Client: The site on this ASCH domain-containing protein from Candidatus Yanofskybacteria mixes lysines and arginines with hydrophobic side chains and a strand edge. How can a 74-residue minibinder satisfy charge, grease and backbone hydrogen bonding together?

Target: MANKTLILRFCSRDRKNFLEVKRGEKWVETRAAIERYAQIKKGDKLIFVCGRERLSKVVKRVAIHKSIQALFKKYKIKDVMPWVKTLTEVRNAYHSYSGYDAKIKKLGLIAWELK

Starting binder: MSLSDSDDDASLDALIAAILLYDWRLLRRYYRRYLRRRGVSDAAIAALFDDDDADSFVFTAEEIRELVRIVRRQ

Modelled complex:
């Protein structure tokens, strides 16, 4: 299978998330496991883009978790969302995306380990 | 060093510069055209672009090279 590259663009509003990845603080990237993201496997590349900056990470491990609760049995909140302290804040972050509650329930959360 | 490594890096830089443009419609149009030429159905193409995360793309290395070639001709 040909290797894939996922390019993730962050606008200036989301620059802190980009810097968290750059500094290695956020080393787990997550999305609802829609088809576009489910095709990304170990060895594939994530390129994070913000303004004129980019950084490249190789996916070291992939897993799909059934729920937000299941995800955080494996990872600390800071590994995924370093600025967030509580599960309530985590849920609010995921809920800010349209339809994510339903997508997570139906498809789960895909997690990419970047280190 | 492989023969085309510096050209591939420049191609990736060019594609990323195009992605950083405020208007994504041109890149999406060329990628849709590319997918149609590869035999991807209109329904499958629409599904790829009906997601709520419009700021992400998944490409193969071949797709990156082709898109950069198309962008450079514009």
């Amino acid at each position: 299978m040909a290797n894939k590259t996922l390019i993730l663009r962050f606008c200036s509003r989301d620059r802190k998330n980009f810097l968290e990845v750059k500094r290695g603080e956020k080393w787990v990237e997550t999305r609802a496991a829609i088809e576009r993201y489910a095709q990304i496997k170990k060895g594939d590349k994530l390129i994070f883009v913000c303004g004129r900056e980019r950084l490249s990470k190789v996916v070291k491990r992939v897993a799909i978790h059934k729920s937000i609760q299941a995800l955080f049995k494996k990872y600390k909140i800071k590994d995924v969302m370093p600025w967030v302290k509580t599960l309530t804040e985590v849920r609010n972050a995921y809920h800010s995306y349209s339809g994510y509650d339903a997508k997570i329930k139906k498809l789960g959360l895909i997690a990419w380990e970047l280190k | 060093m492989s023969l085309s490594d510096s050209d591939d890096d420049a191609s990736l830089d060019a594609l990323i510069a195009a992605i950083l443009l405020y208007d994504w419609r041109l890149l999406r149009r060329y990628y849709r055209r590319y997918l149609r030429r590869r035999g991807v159905s209109d329904a499958a193409i629409a599904a790829l672009f009906d997601d709520d995360d419009a700021d992400s793309f998944v490409f193969t290395a071949e797709e990156i090279r082709e898109l950069v070639r198309i962008v450079r001709r514009q």

Consultant: Initially, binder residues 55 to 59 run alongside target T5 to R9, an acidic loop meets target R31, R36 and K103, and the first helix lies against target I47, V49 and R54. All structures and binding outcomes here are predicted rather than measured.

Client: What does F57Y do to binding?

Consultant: It weakens predicted binding, so the starting design remains the baseline, our best so far. Binder F57 makes a backbone hydrogen bond with target I7. Tyrosine adds only a hydroxyl, yet the variant has no reliable placement, leaving the cause unclear.

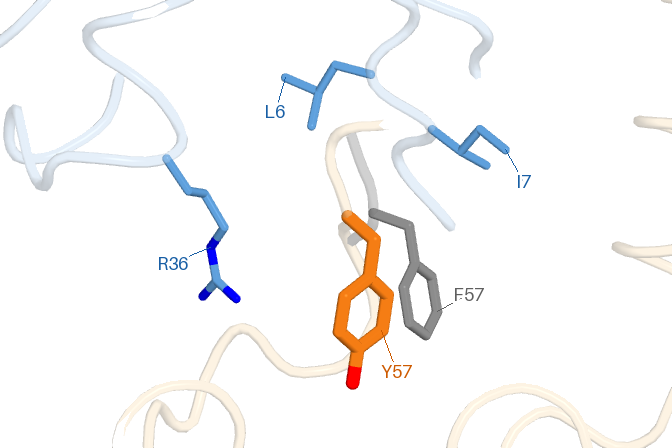
F57Y, with the old side chain gray, the new one orange, and target L6, I7 and R36 blue. Each close-up shows one of several predicted models, with close polar atoms joined by dashes; the text counts only contacts that most of the models share.

Client: Is I19L a stronger binder than the baseline, or a weaker one?

Consultant: Neither; it is predicted to bind equivalently, and I19 stays. This first-helix isoleucine only grazes target R9, and leucine finds no lasting contact. Binder I16 and W24 gain packing against target I47 and I7 respectively, without evident benefit.

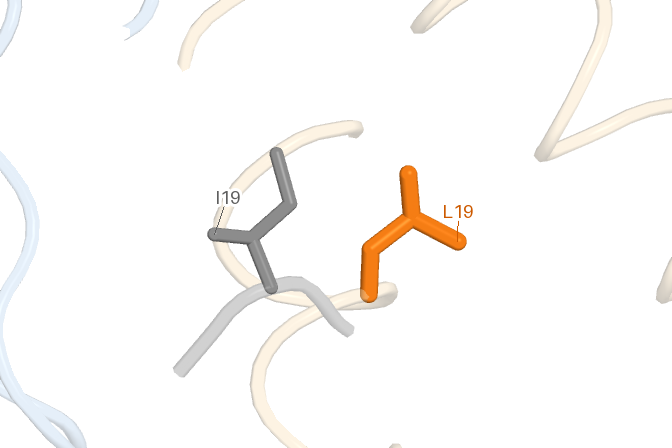
I19L, with the old binder laid onto the new pose and no target residue near enough to draw.

Client: Would you keep Y22V+D53E+F59L or drop it?

Consultant: Keep it; modelled binding improves, making it the baseline. Where loop residue Y22 brushes target R9, valine nestles against target V49, R52 and R54. Binder E53 keeps aspartate's hydrogen bonds to target R36 and Y37, adds packing against I34, and trades a salt bridge with R31 for one with K103. Binder L59 retains the backbone bond to target T5 but loses the packing against I7. The pose also shifts, and no single swap can take the credit.

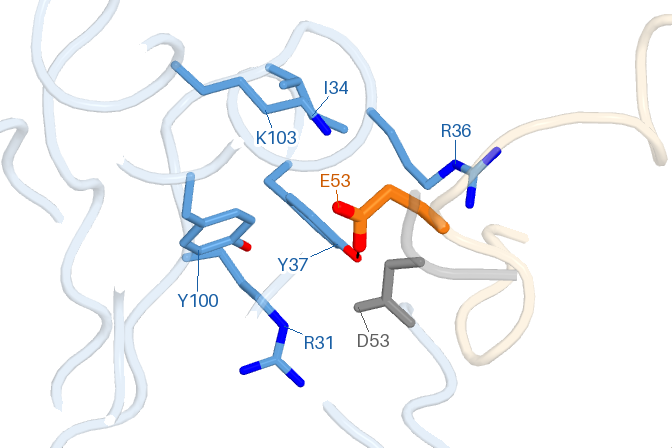
D53E beside target R31, I34, R36, Y37, Y100 and K103.

Client: What verdict would you give V58F?

Consultant: Very unfavourable; predicted binding falls sharply. V58, on the binder strand, sits among target K4, L6, R36, Q39 and I40. Phenylalanine yields no dependable pose, plausibly because its ring cannot fit that pocket.

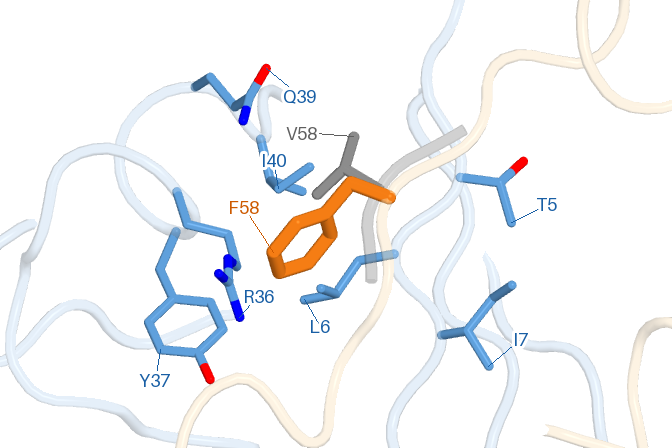
V58F laid onto the earlier pose, with target T5, L6, I7, R36, Y37, Q39 and I40.

Client: How does E53Q affect binding?

Consultant: It weakens computed binding. Glutamine keeps the backbone hydrogen bond to target R36 and packing against Y37, but loses the K103 salt bridge, the Y37 hydrogen bond and the I34 contact. Since the two side chains are similar in size, the negative charge probably matters.

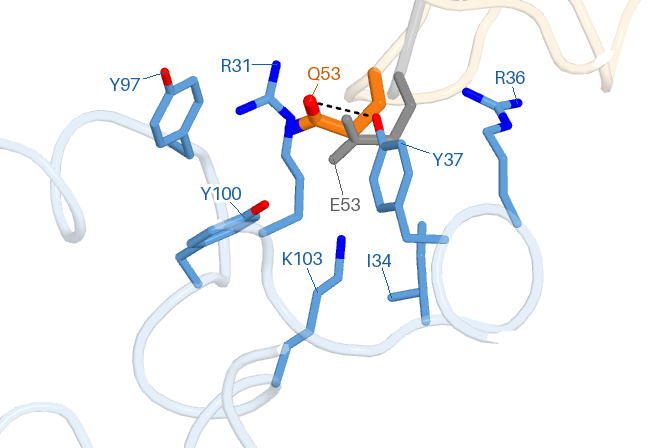
E53Q amid target R31, I34, R36, Y37, Y97, Y100 and K103.

Client: Does W24M make a stronger binder or a weaker one?

Consultant: Neither, by prediction, so W24 stays. Both side chains rest against target R9 from the second helix, suggesting that this contact needs no ring. Binder I16 gains target I47, while binder L21 loses target I7 and binder V22 loses target V49 and R54.

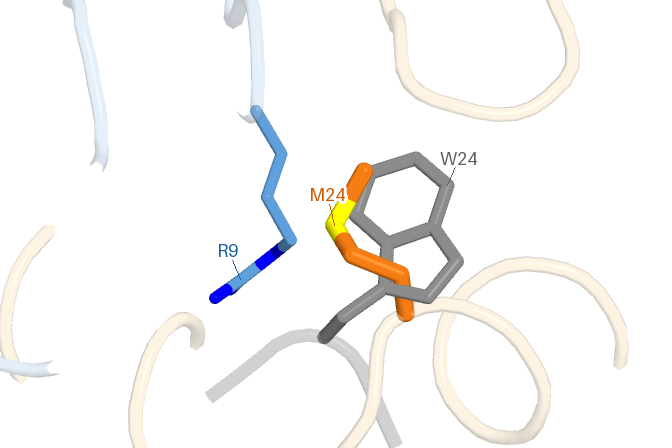
W24M next to target R9.

Client: Should V58R be kept or dropped?

Consultant: Drop it; binding is expected to suffer badly. Valine's pocket contacts give way to an uncertain placement. A long, positive side chain likely suits neither the space nor the neighbouring target K4 and R36.

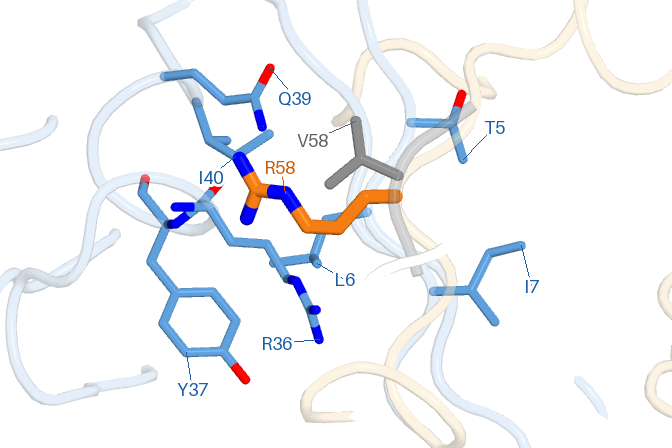
V58R laid onto the earlier pose, with target T5, L6, I7, R36, Y37, Q39 and I40.

Client: And your verdict on V58L?

Consultant: Unfavourable; modelled binding goes down. Leucine still touches target L6, R36 and I40, adds L8, Y37 and a backbone hydrogen bond to R36, and gives up K4 and Q39. Binder V22 also loses target R54. The extra carbon may force a less suitable seating, despite the new contacts.

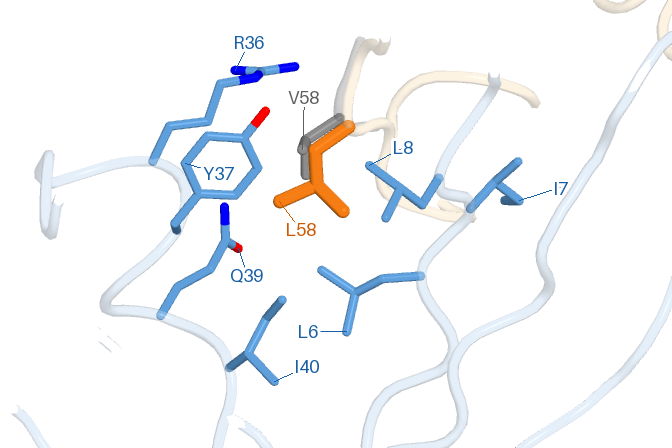
V58L, with the old binder laid onto the new pose, among target L6, I7, L8, R36, Y37, Q39 and I40.

Client: What does V58I do?

Consultant: It greatly weakens predicted binding. Isoleucine branches like valine and is just one carbon larger, yet no trustworthy pose replaces valine's packing. Together with the other swaps here, that suggests a pocket with little room to spare.

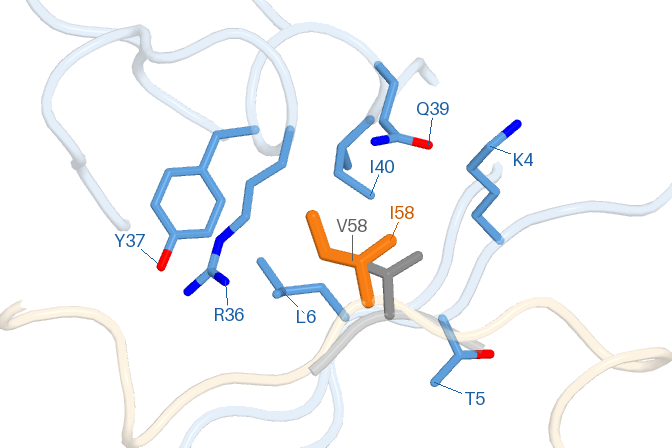
V58I with target K4, T5, L6, R36, Y37, Q39 and I40.

Client: Is E53M+D55Q+F57Y stronger or weaker than the baseline?

Consultant: Far weaker, as modelled, with no convincing pose. In the baseline, binder E53 pairs with target K103, while binder D55 and F57 bond to the backbone of target R9 and I7. Removing two acids beside a basic surface could hurt, and F57Y is unfavourable alone, but this round cannot divide the blame.

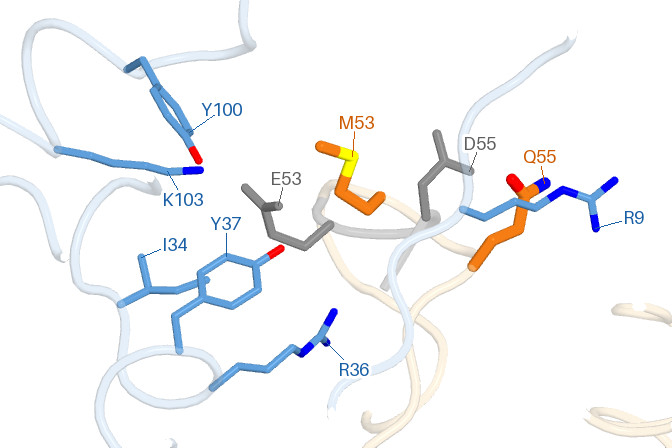
E53M and D55Q laid onto the earlier pose, with target R9, I34, R36, Y37, Y100 and K103.

Client: Would you keep V22E?

Consultant: Drop it; predicted binding suffers. Glutamate forms a salt bridge with target R54 in place of valine's packing against V49, R52 and R54, and binder E53 loses its bridge to target K103. The new charge pair apparently fails to repay those losses.

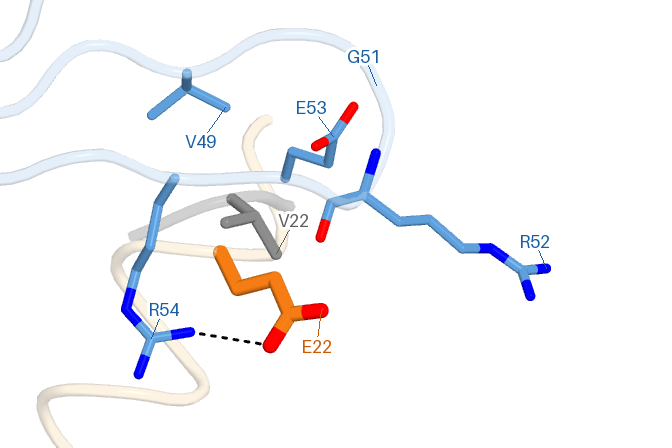
V22E near target V49, G51, R52, E53 and R54.

Client: How would you judge A18V+V22T+F57L?

Consultant: Neutral; computed binding is flat, and the baseline stands. Binder V18 presses against target R54, which alanine only skims. Binder T22 keeps target R54 but loses V49 and R52, and binder L57 preserves the backbone bond to target I7. Gains and losses may cancel.

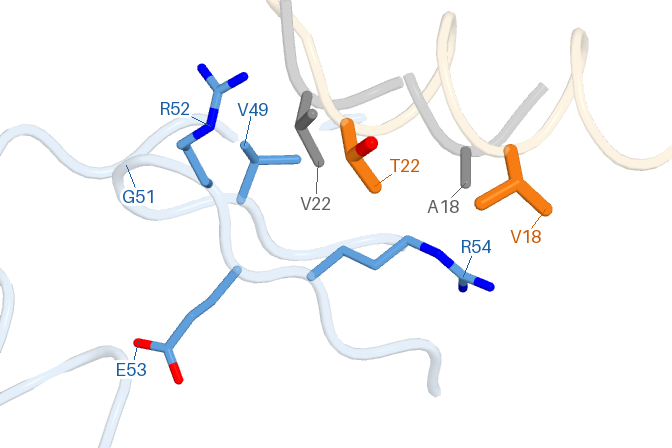
V22T and A18V near target V49, G51, R52, E53 and R54.

Client: What happens to binding with V22L+D52L+V58I?

Consultant: It is predicted to weaken drastically, with no reliable placement. The swaps alter binder V22's packing, remove the loop acid that pairs with target K103, and enlarge binder V58. V58I is very damaging alone and could suffice, so little can be learned about the other two.

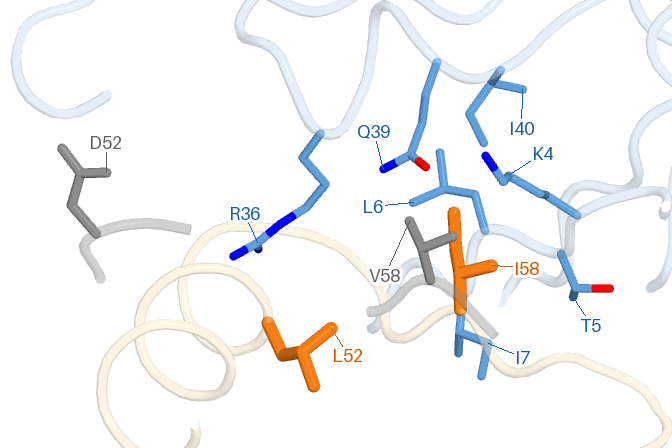
V58I and D52L laid onto the earlier pose, with target K4, T5, L6, I7, R36, Q39 and I40.

Client: Which describes A17D, stronger or weaker?

Consultant: Stronger, by prediction, and it becomes the baseline. Alanine on the first helix has no lasting target contact, whereas aspartate forms a salt bridge with target R54. Binder D13, I16 and L20 also gain target K45, I47 and V49 respectively, although binder L21 loses target I7 and binder V22 loses target V49 and R54. The acid may help seat the helix against this basic patch.

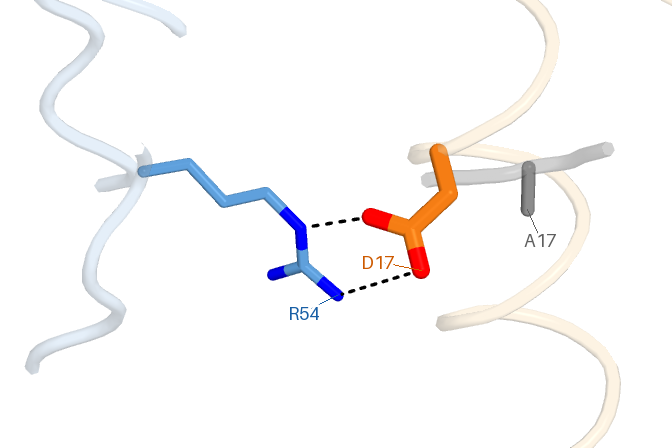
A17D beside target R54.

Client: Keep or drop F57L on its own?

Consultant: Keep it; modelled binding improves, and the baseline now carries it. Both residues make the same backbone bond to target I7, so the contacts don't explain the gain. Its earlier, neutral showing involves companion swaps and a different baseline.

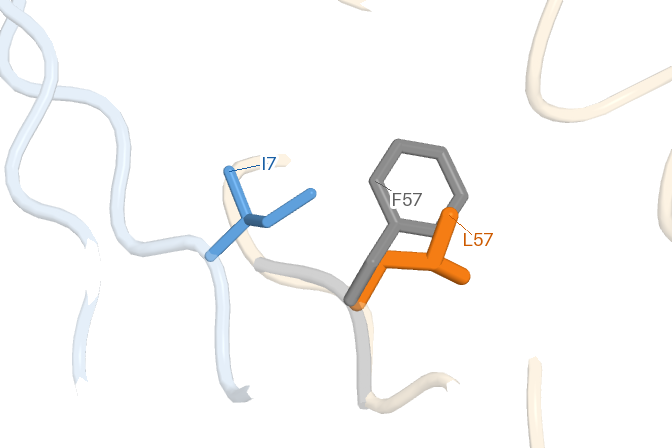
F57L beside target I7.

Client: What is the verdict on D9E?

Consultant: Neutral; expected binding is level, so D9 stays. Neither acid at this first-helix position makes steady contact with the target.

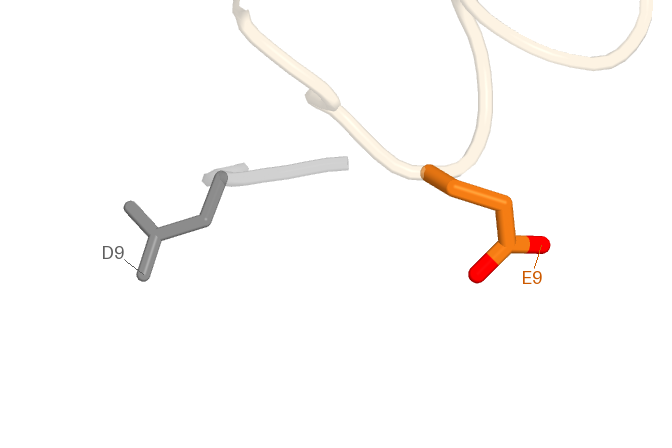
D9E, with the old binder laid onto the new pose and no target residue near enough to draw.

Client: Which design comes out best overall?

Consultant: The one carrying A17D+Y22V+D53E+F57L+F59L, which is predicted to bind far better than the start.

Its sequence: MSLSDSDDDASLDALIDAILLVDWRLLRRYYRRYLRRRGVSDAAIAALFDDDEADSLVLTAEEIRELVRIVRRQ

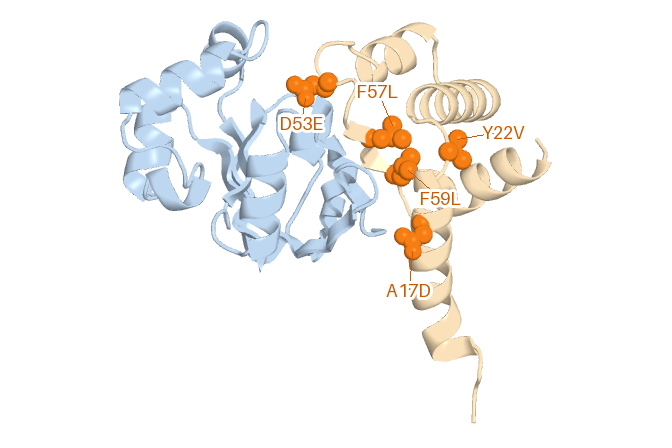
The final complex, with the target pale blue, the binder pale orange and side chains that differ from the start as orange spheres.

Client: So what does this target want from a binder?

Consultant: The predictions favour backbone pairing from binder D55, L57 and L59 to target R9, I7 and T5. At binder position 57, leucine beats phenylalanine, and tyrosine fares worse than phenylalanine. At 58, they favour valine in the pocket around target L6 and I40.

They also favour acids facing the basic surface: binder D13, D17, D52 and D55 pair with target K45, R54, K103 and R9. Binder E53 hydrogen-bonds to target R36 and Y37, though its K103 bridge is absent from the final model. Hydrophobic binder I16, L20 and W24 together cover target I47, V49 and I7.

The predictions argue against enlarging binder V58, neutralising binder E53, or exchanging binder V22 for glutamate. Placement matters as much as charge: an acid reaching target R54 is predicted to help from position 17 and to hurt from position 22.